# A minibinder and its variants against a Bacteroidota ABC transporter ATPase

A tryptophan stood out on this site, its broad indole ring touched by two helices of the starting minibinder. It belonged to our target, an ABC transporter ATPase from Bacteroidota. The structures and outcomes I describe were computed, so take them as plausible predictions that no measurement has checked.

The target: MSRVWAYIISKNLSTEELNSLKQAGINFVTGWTAHEQQLTASFEIFKDKIIIVKVNEDVTGASGCSIDKLTRFIKDAEKQFSIELLNRLLVAYKNNDDVEIVHSSKIKELLSENKISENTSVYNTSILTQSELNNWEQPLKETWLNKYLVKSN

The starting design: MKTLDEKGEIAYEMLKRVLEEGGEDKESFYKNMEELKEELKEIAKEFDEDDKEAFLKMVRNFGRFLQQHIPFDEELFLAVLEAILKEVKQ

Co-folded model of the target and the binder:
């Protein structure tokens, strides 16, 4: 069973910035331990927009200290790249073969302009496991963003 | 008159406090969860049923994210949070 963390990158990074972030993430997971045991972990950046960190807990499970180390790495990355990674009001949605990131305050405008719809796939970055990651796309209407849809009354 | 984003930020900070303080003292956890419940009820008064449901989904989403980053009893936290959300929905 794999444990999963997902972080929306607040702005588009250049190819150079993305390569630096990927290298920093690989360096982090390579040294990432629980109780002095190496975690079986991976770091990837989905569509250049969403960091996905995994730990295979069938080997060695993450500990409270391991989670603190991950959080510290994420905060350090925010400073190094001048980005937000912990902003829960950012929304990642599917646009053809790409992923778009917007602040939730823009959703109503995008709906009114028909750039997105109630059926637009939104990525759920509050998933906890690989099983949930396999099904992380949700129609906008099934998420809390439903608030921005025109009311049926 | 707070926006949905501002109300969400209030809920986020309260959830963060619940998790951070609850790891050291179970009495603080339950007290802070009760305070969260009362604040969510107050915020929910400003919404119709559809908007309330959306707000509660937002709060659930925030809680699930936060518990991944603040070591605490995941099963306990999620169970109490869900009970609170059901009570606020009523």
């Amino acid at each position: 069973m794999s444990r999963v963390w997902a972080y929306i990158i607040s702005k588009n990074l250049s190819t150079e910035e993305l390569n630096s972030l990927k290298q920093a993430g690989i360096n982090f997971v390579t040294g990432w331990t629980a109780h002095e045991q190496q975690l079986t972990a991976s770091f990837e950046i989905f569509k250049d927009k969403i960091i996905i960190v995994k730990v295979n807990e069938d080997v060695t499970g993450a500990s409270g200290c391991s989670i603190d180390k991950l959080t510290r790495f994420i905060k350090d990355a925010e400073k190094q790249f001048s980005i937000e990674l912990l902003n829960r009001l950012l929304v990642a949605y599917k646009n053809n073969d790409d992923v778009e990131i917007v602040h939730s305050s823009k959703i109503k405008e995008l709906l009114s302009e028909n750039k997105i719809s109630e059926n637009t796939s939104v990525y759920n970055t509050s998933i906890l496991t690989q099983s949930e990651l396999n099904n992380w796309e949700q129609p906008l209407k099934e998420t809390w963003l439903n608030k921005y849809l025109v009311k049926s009354n | 008159m707070k926006t949905l984003d501002e109300k969400g930020e209030i809920a986020y900070e309260m959830l963060k406090r619940v998790l951070e303080e609850g790891g050291e003292d179970k009495e603080s956890f339950y007290k802070n969860m009760e305070e969260l419940k009362e604040e969510l009820k107050e915020i929910a008064k400003e919404f119709d049923e559809d908007d309330k449901e959306a707000f509660l989904k937002m709060v659930r989403n925030f809680g699930r994210f936060l518990q991944q980053h603040i070591p605490f009893d995941e099963e306990l936290f999620l169970a109490v949070l869900e009970a609170i959300l059901k009570e606020v929905k009523q």

That tryptophan was target W144. Binder helix 3 ran from it, past target R88 and L128, to the strand bearing W5 and Y7, with helix 1 alongside.

## F65W and E74Q

One would expect this mutant to bind more tightly than the start. In helix 3, the larger ring kept target L86 and R88 but left Y7, while Q74 in helix 4 settled against target L128. The binder shifted, pairing its D5 and E9 with target K147 and R88. Both substitutions were kept.

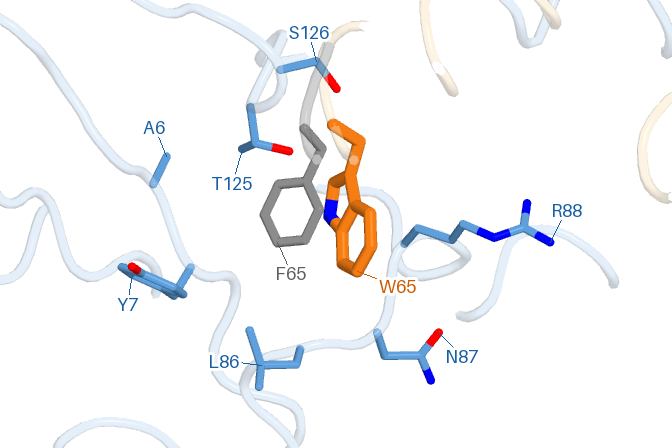
F65W near target Y7, L86 and R88, with the old side chain gray, the new one orange and target residues blue. Throughout, dashed lines are the polar contacts of just the one model drawn; some don't hold up in repeat predictions, and the text doesn't count them.

## H69Q

Judged against the best design so far, H69Q conferred essentially no change in predicted binding. This helix 3 histidine had rested on target Y7 and L86, which glutamine only grazed, so that packing seemed dispensable. Histidine stayed.

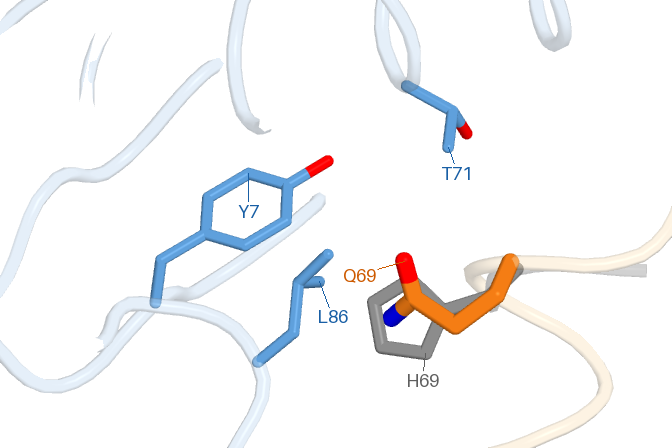
H69Q beside target Y7, T71 and L86.

## M58W

M58W, placed in the best design so far, shifted modelled binding very unfavorably. Methionine in helix 3 had lain against target W144 and K147. Tryptophan kept W144 and reached R88 and L89, but the binder moved, losing its D5 and E9 salt bridges. The ring was probably too bulky.

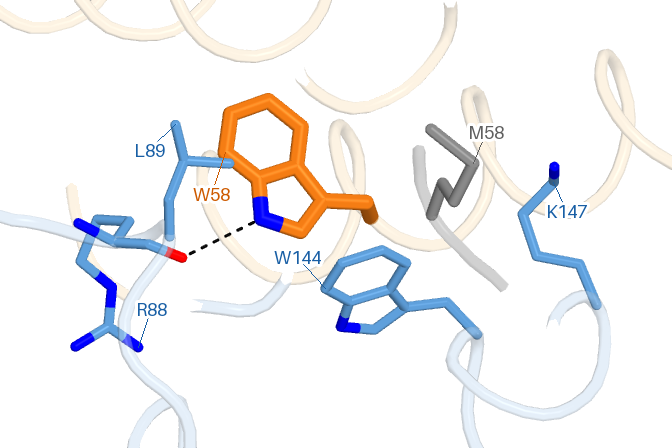
M58W among target R88, L89, W144 and K147.

## K57Q

As I read the prediction, K57Q was a large loss for binding. The helix 3 lysine had hydrogen-bonded to the backbone of target K141 and touched E142 and T143. Glutamine, shorter and uncharged, lay against T143 and W144 instead.

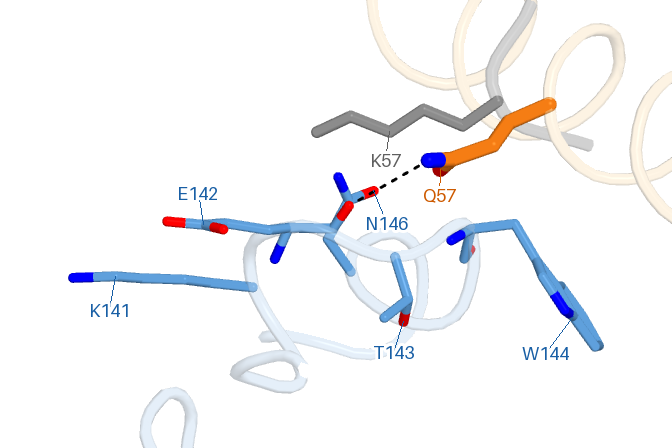
K57Q near target K141, E142, T143 and W144.

## W65F

Predicted binding under W65F was impaired. Phenylalanine regained target Y7, but the binder shifted and its D5 and E9 salt bridges broke. Because binder Q74 remained, this reversal isolated a benefit from tryptophan, which stayed.

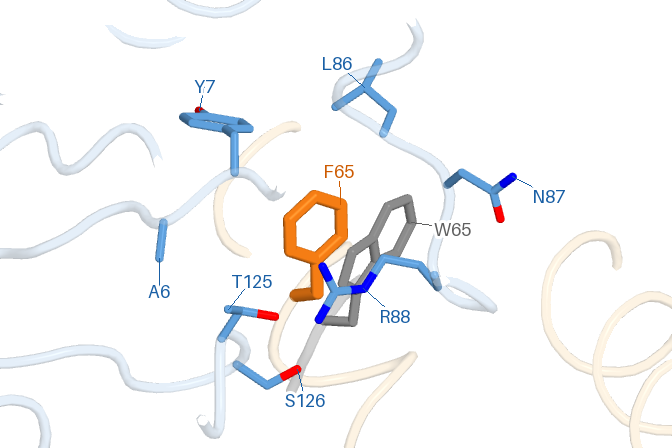
W65F beside target Y7, L86 and R88.

## G23R

One would expect the G23R mutant to bind more tightly than the best design so far. Glycine in helix 1 had made no lasting contact, whereas the long, positive arginine formed a salt bridge with target D68. It was carried forward.

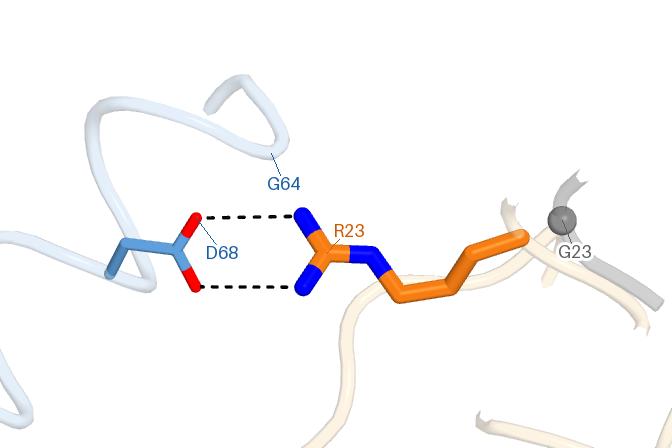
G23R with target G64 and D68.

## Q68V

Against the best design so far, Q68V conferred diminished binding in the model. Glutamine in helix 3 had hydrogen-bonded to the backbone of target T125 and I127. Valine still packed against target W5 and L128, but its side chain could make no such bonds, which likely explained the loss.

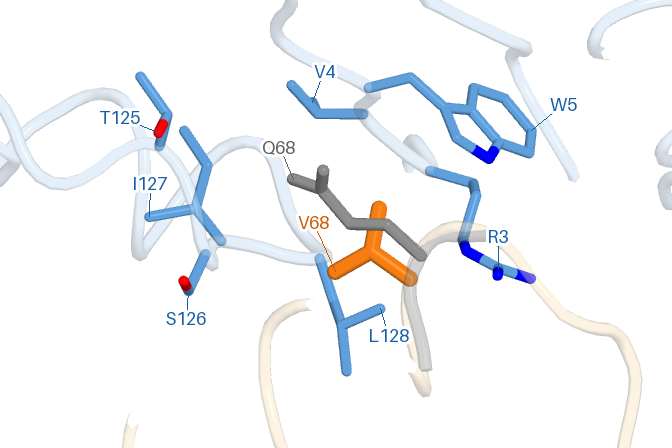
Q68V among target W5, T125, I127 and L128.

## A54V

Placing A54V in the best design so far shifted computed binding unfavorably. Alanine in helix 3 had touched target K147, and valine added N146. The contacts did not explain the decline, though branched valine generally suits helices less well.

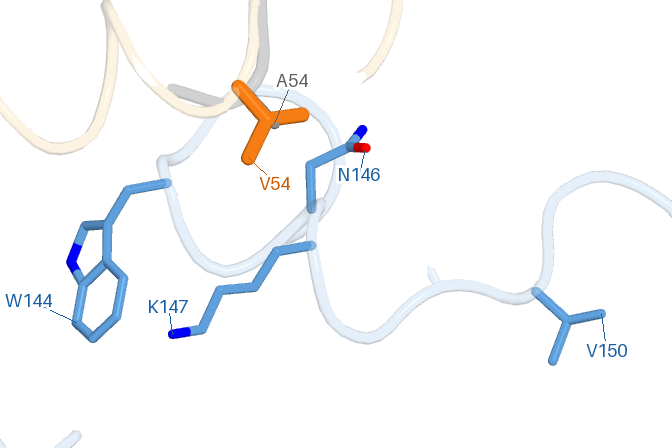
A54V near target N146 and K147.

## D48E and Q74E

To my eye, this pair was a large predicted loss for binding. Binder loop position 48 made no stable contact either way, while position 74 nearly let go of target L128. A charge beside that leucine may have been unwelcome, but neither substitution was tested alone.

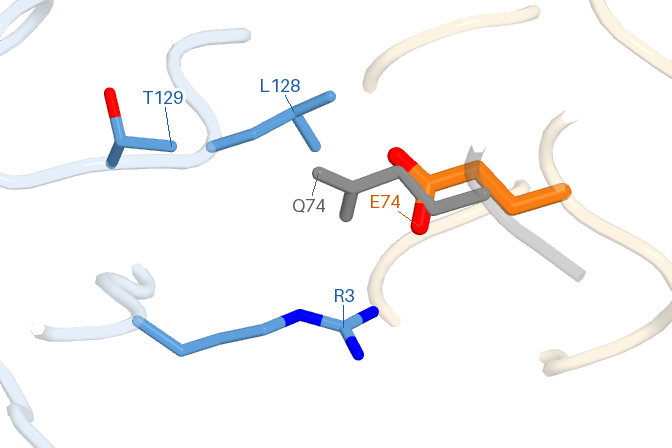
Q74E beside target R3, L128 and T129.

## K57I

Modelled binding under K57I was impaired. Like glutamine, isoleucine lay on target T143 and W144, giving up E142 and the K141 backbone bond. Hydrophobic packing apparently could not replace lysine's reach and charge.

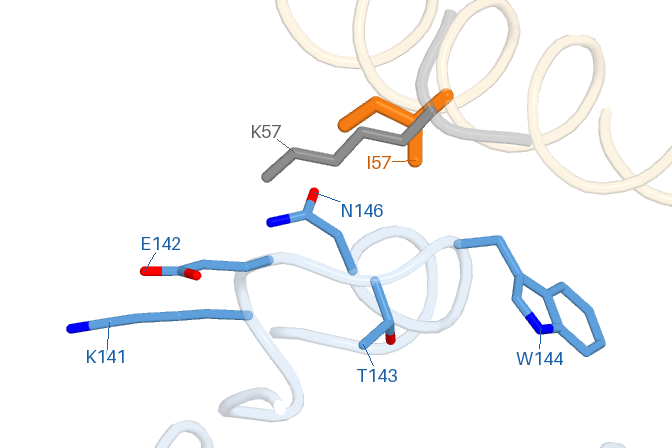
K57I near target K141, E142, T143 and W144.

## D51E

One would expect tighter binding from D51E than from the best design so far. Aspartate in helix 3 had hydrogen-bonded to target S152, whereas the longer glutamate merely brushed V150 and N153. The contacts left the gain unexplained, and the substitution was kept.

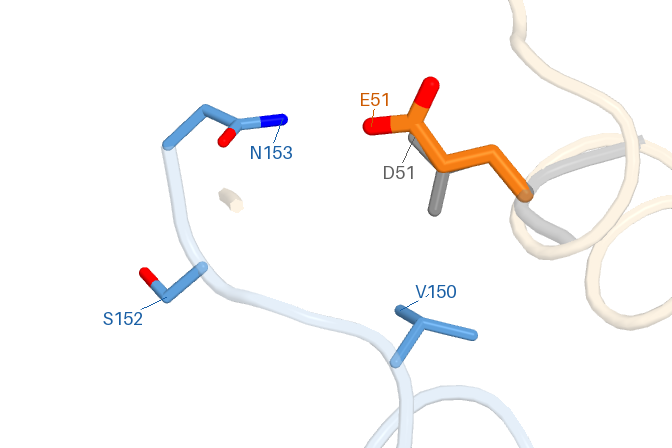
D51E with target V150, S152 and N153.

## E51S and A54E

Judged against the best design so far, this pair greatly diminished predicted binding. Binder S51 had no persistent contact, and although E54 hydrogen-bonded to target N146, binder K57 lost target E142 and T143. Perhaps the new glutamate diverted that lysine, though either substitution could have been responsible.

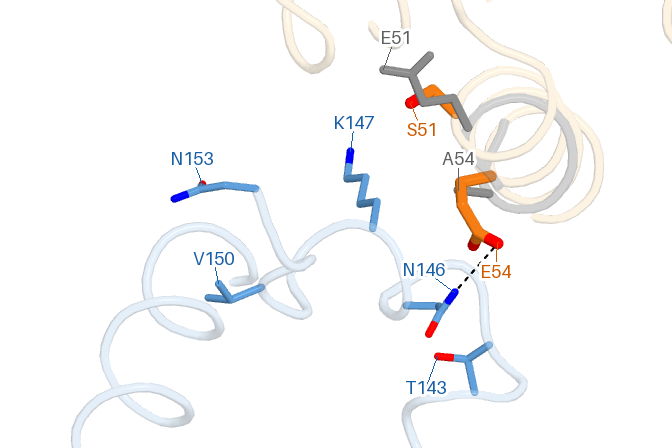
A54E and E51S near target N146, K147, V150 and N153.

## K57E and Q74G

Together, K57E and Q74G shifted expected binding very unfavorably from the best design so far. Position 57 traded target E142, T143 and N146 for W144, glycine abandoned target L128, and the binder moved. Repulsion from E142 and lost packing may both have contributed.

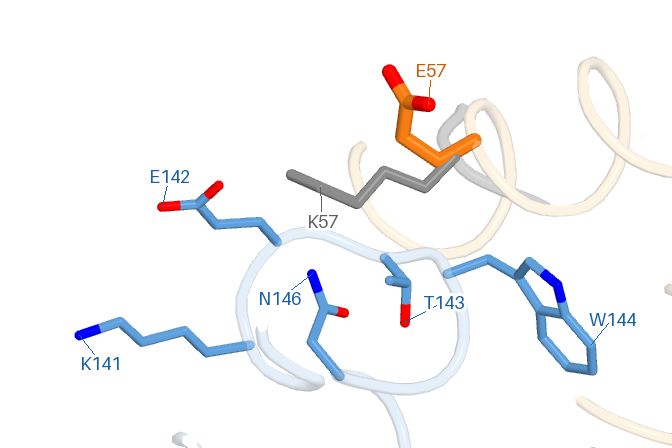
K57E among target E142, T143, W144 and N146.

## W65F, alongside R23 and E51

The way I see it, W65F was a predicted loss for binding here too. Phenylalanine held target L86 and R88 and added N87, so its contacts offered no clear cause. I suspect the broader indole covered this surface better in both backgrounds.

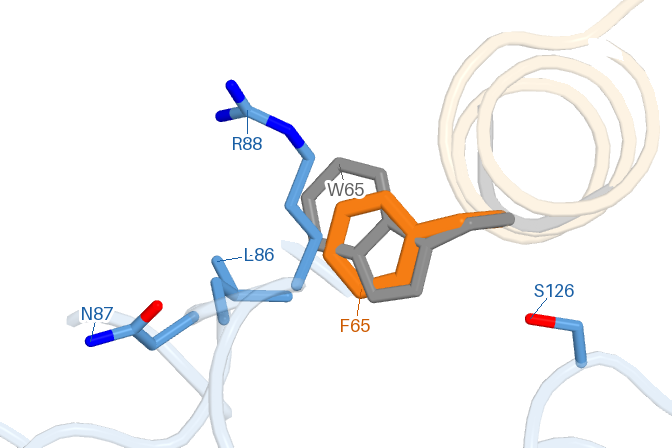
W65F beside target L86, N87 and R88.

## Y12L and N61I

Computed binding under Y12L and N61I was severely impaired. In helix 1, leucine lost tyrosine's contact with target R88. In helix 3, isoleucine kept target W144 but lacked asparagine's hydrogen bond to S126. The binder also shifted and lost its E9 salt bridge, and I could not apportion the blame.

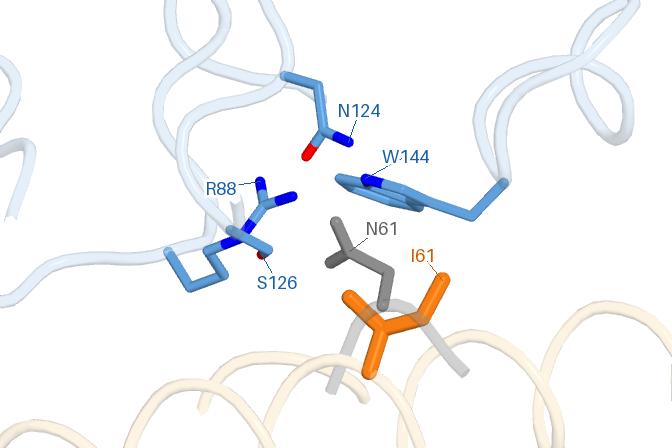
N61I near target R88, S126 and W144.

## D5Y

One would expect D5Y to bind far more weakly than the best design so far. Aspartate in helix 1 had formed a salt bridge with target K147, which neutral tyrosine scarcely reached. Losing that charge pair was the likely cost.

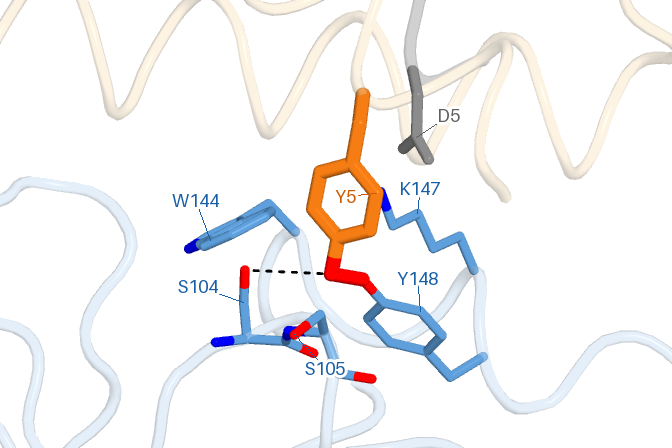
D5Y with target W144, K147 and Y148.

## Q67L and H69Q

Judged against the best design so far, this mutant showed improved predicted binding. In helix 3, leucine packed against target L128, which glutamine had only skimmed, while position 69 loosened from target Y7 and L86. Binder Q68 gained a hydrogen bond to the backbone of target A6. H69Q alone had been neutral, pointing to the leucine, albeit from an earlier background. Both were kept.

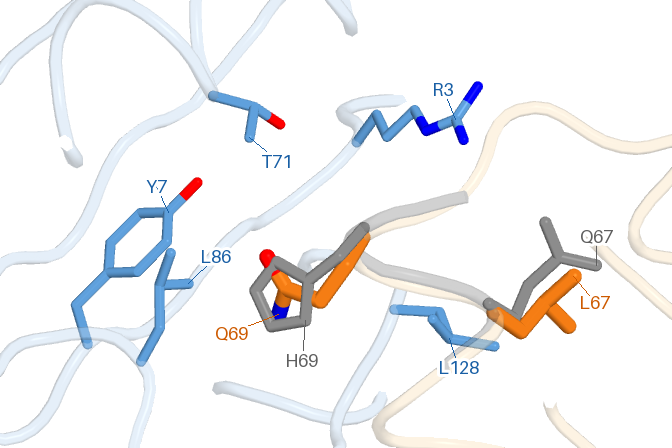
H69Q and Q67L among target Y7, L86 and L128.

## What this target wants from a binder

That last mutant was the best overall, predicted to bind far better than the start. It carried G23R, D51E, F65W, Q67L, H69Q and E74Q.

Its sequence: MKTLDEKGEIAYEMLKRVLEEGREDKESFYKNMEELKEELKEIAKEFDEDEKEAFLKMVRNFGRWLLQQIPFDQELFLAVLEAILKEVKQ

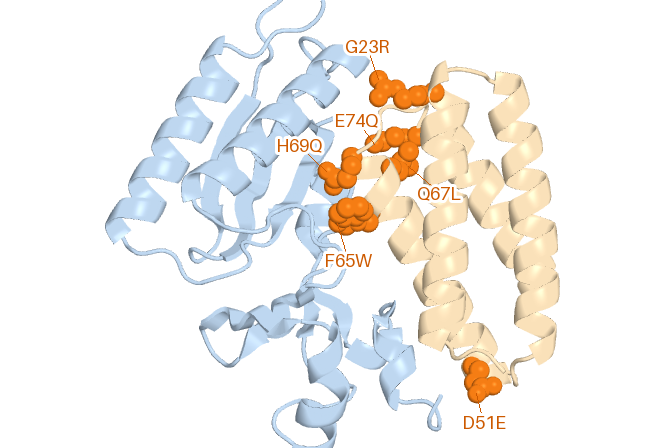
The final complex, with the target pale blue, the binder pale orange and side chains differing from the start as orange spheres.

The predictions favored complementary charges on binder helix 1: aspartate at 5 for target K147 and arginine at 23 for target D68. Binder E9 and Y12 met target R88, though neither was varied alone.

On helix 3, they favored small alanine at 54, lysine at 57 beside target E142, flexible methionine at 58 on target W144, tryptophan at 65 over target L86 and R88, and glutamine at 68 to bond with the target backbone. Glutamate was preferred at 51, while 69 accepted histidine or glutamine. Paired substitutions suggested, less firmly, asparagine at 61 for target S126, with leucine at 67 and glutamine at 74 against target L128.

The predictions argued against extra bulk at binder positions 54 and 58, removing the charges at 5 and 57, and trading a hydrogen-bonding side chain at 68 for a purely hydrophobic one.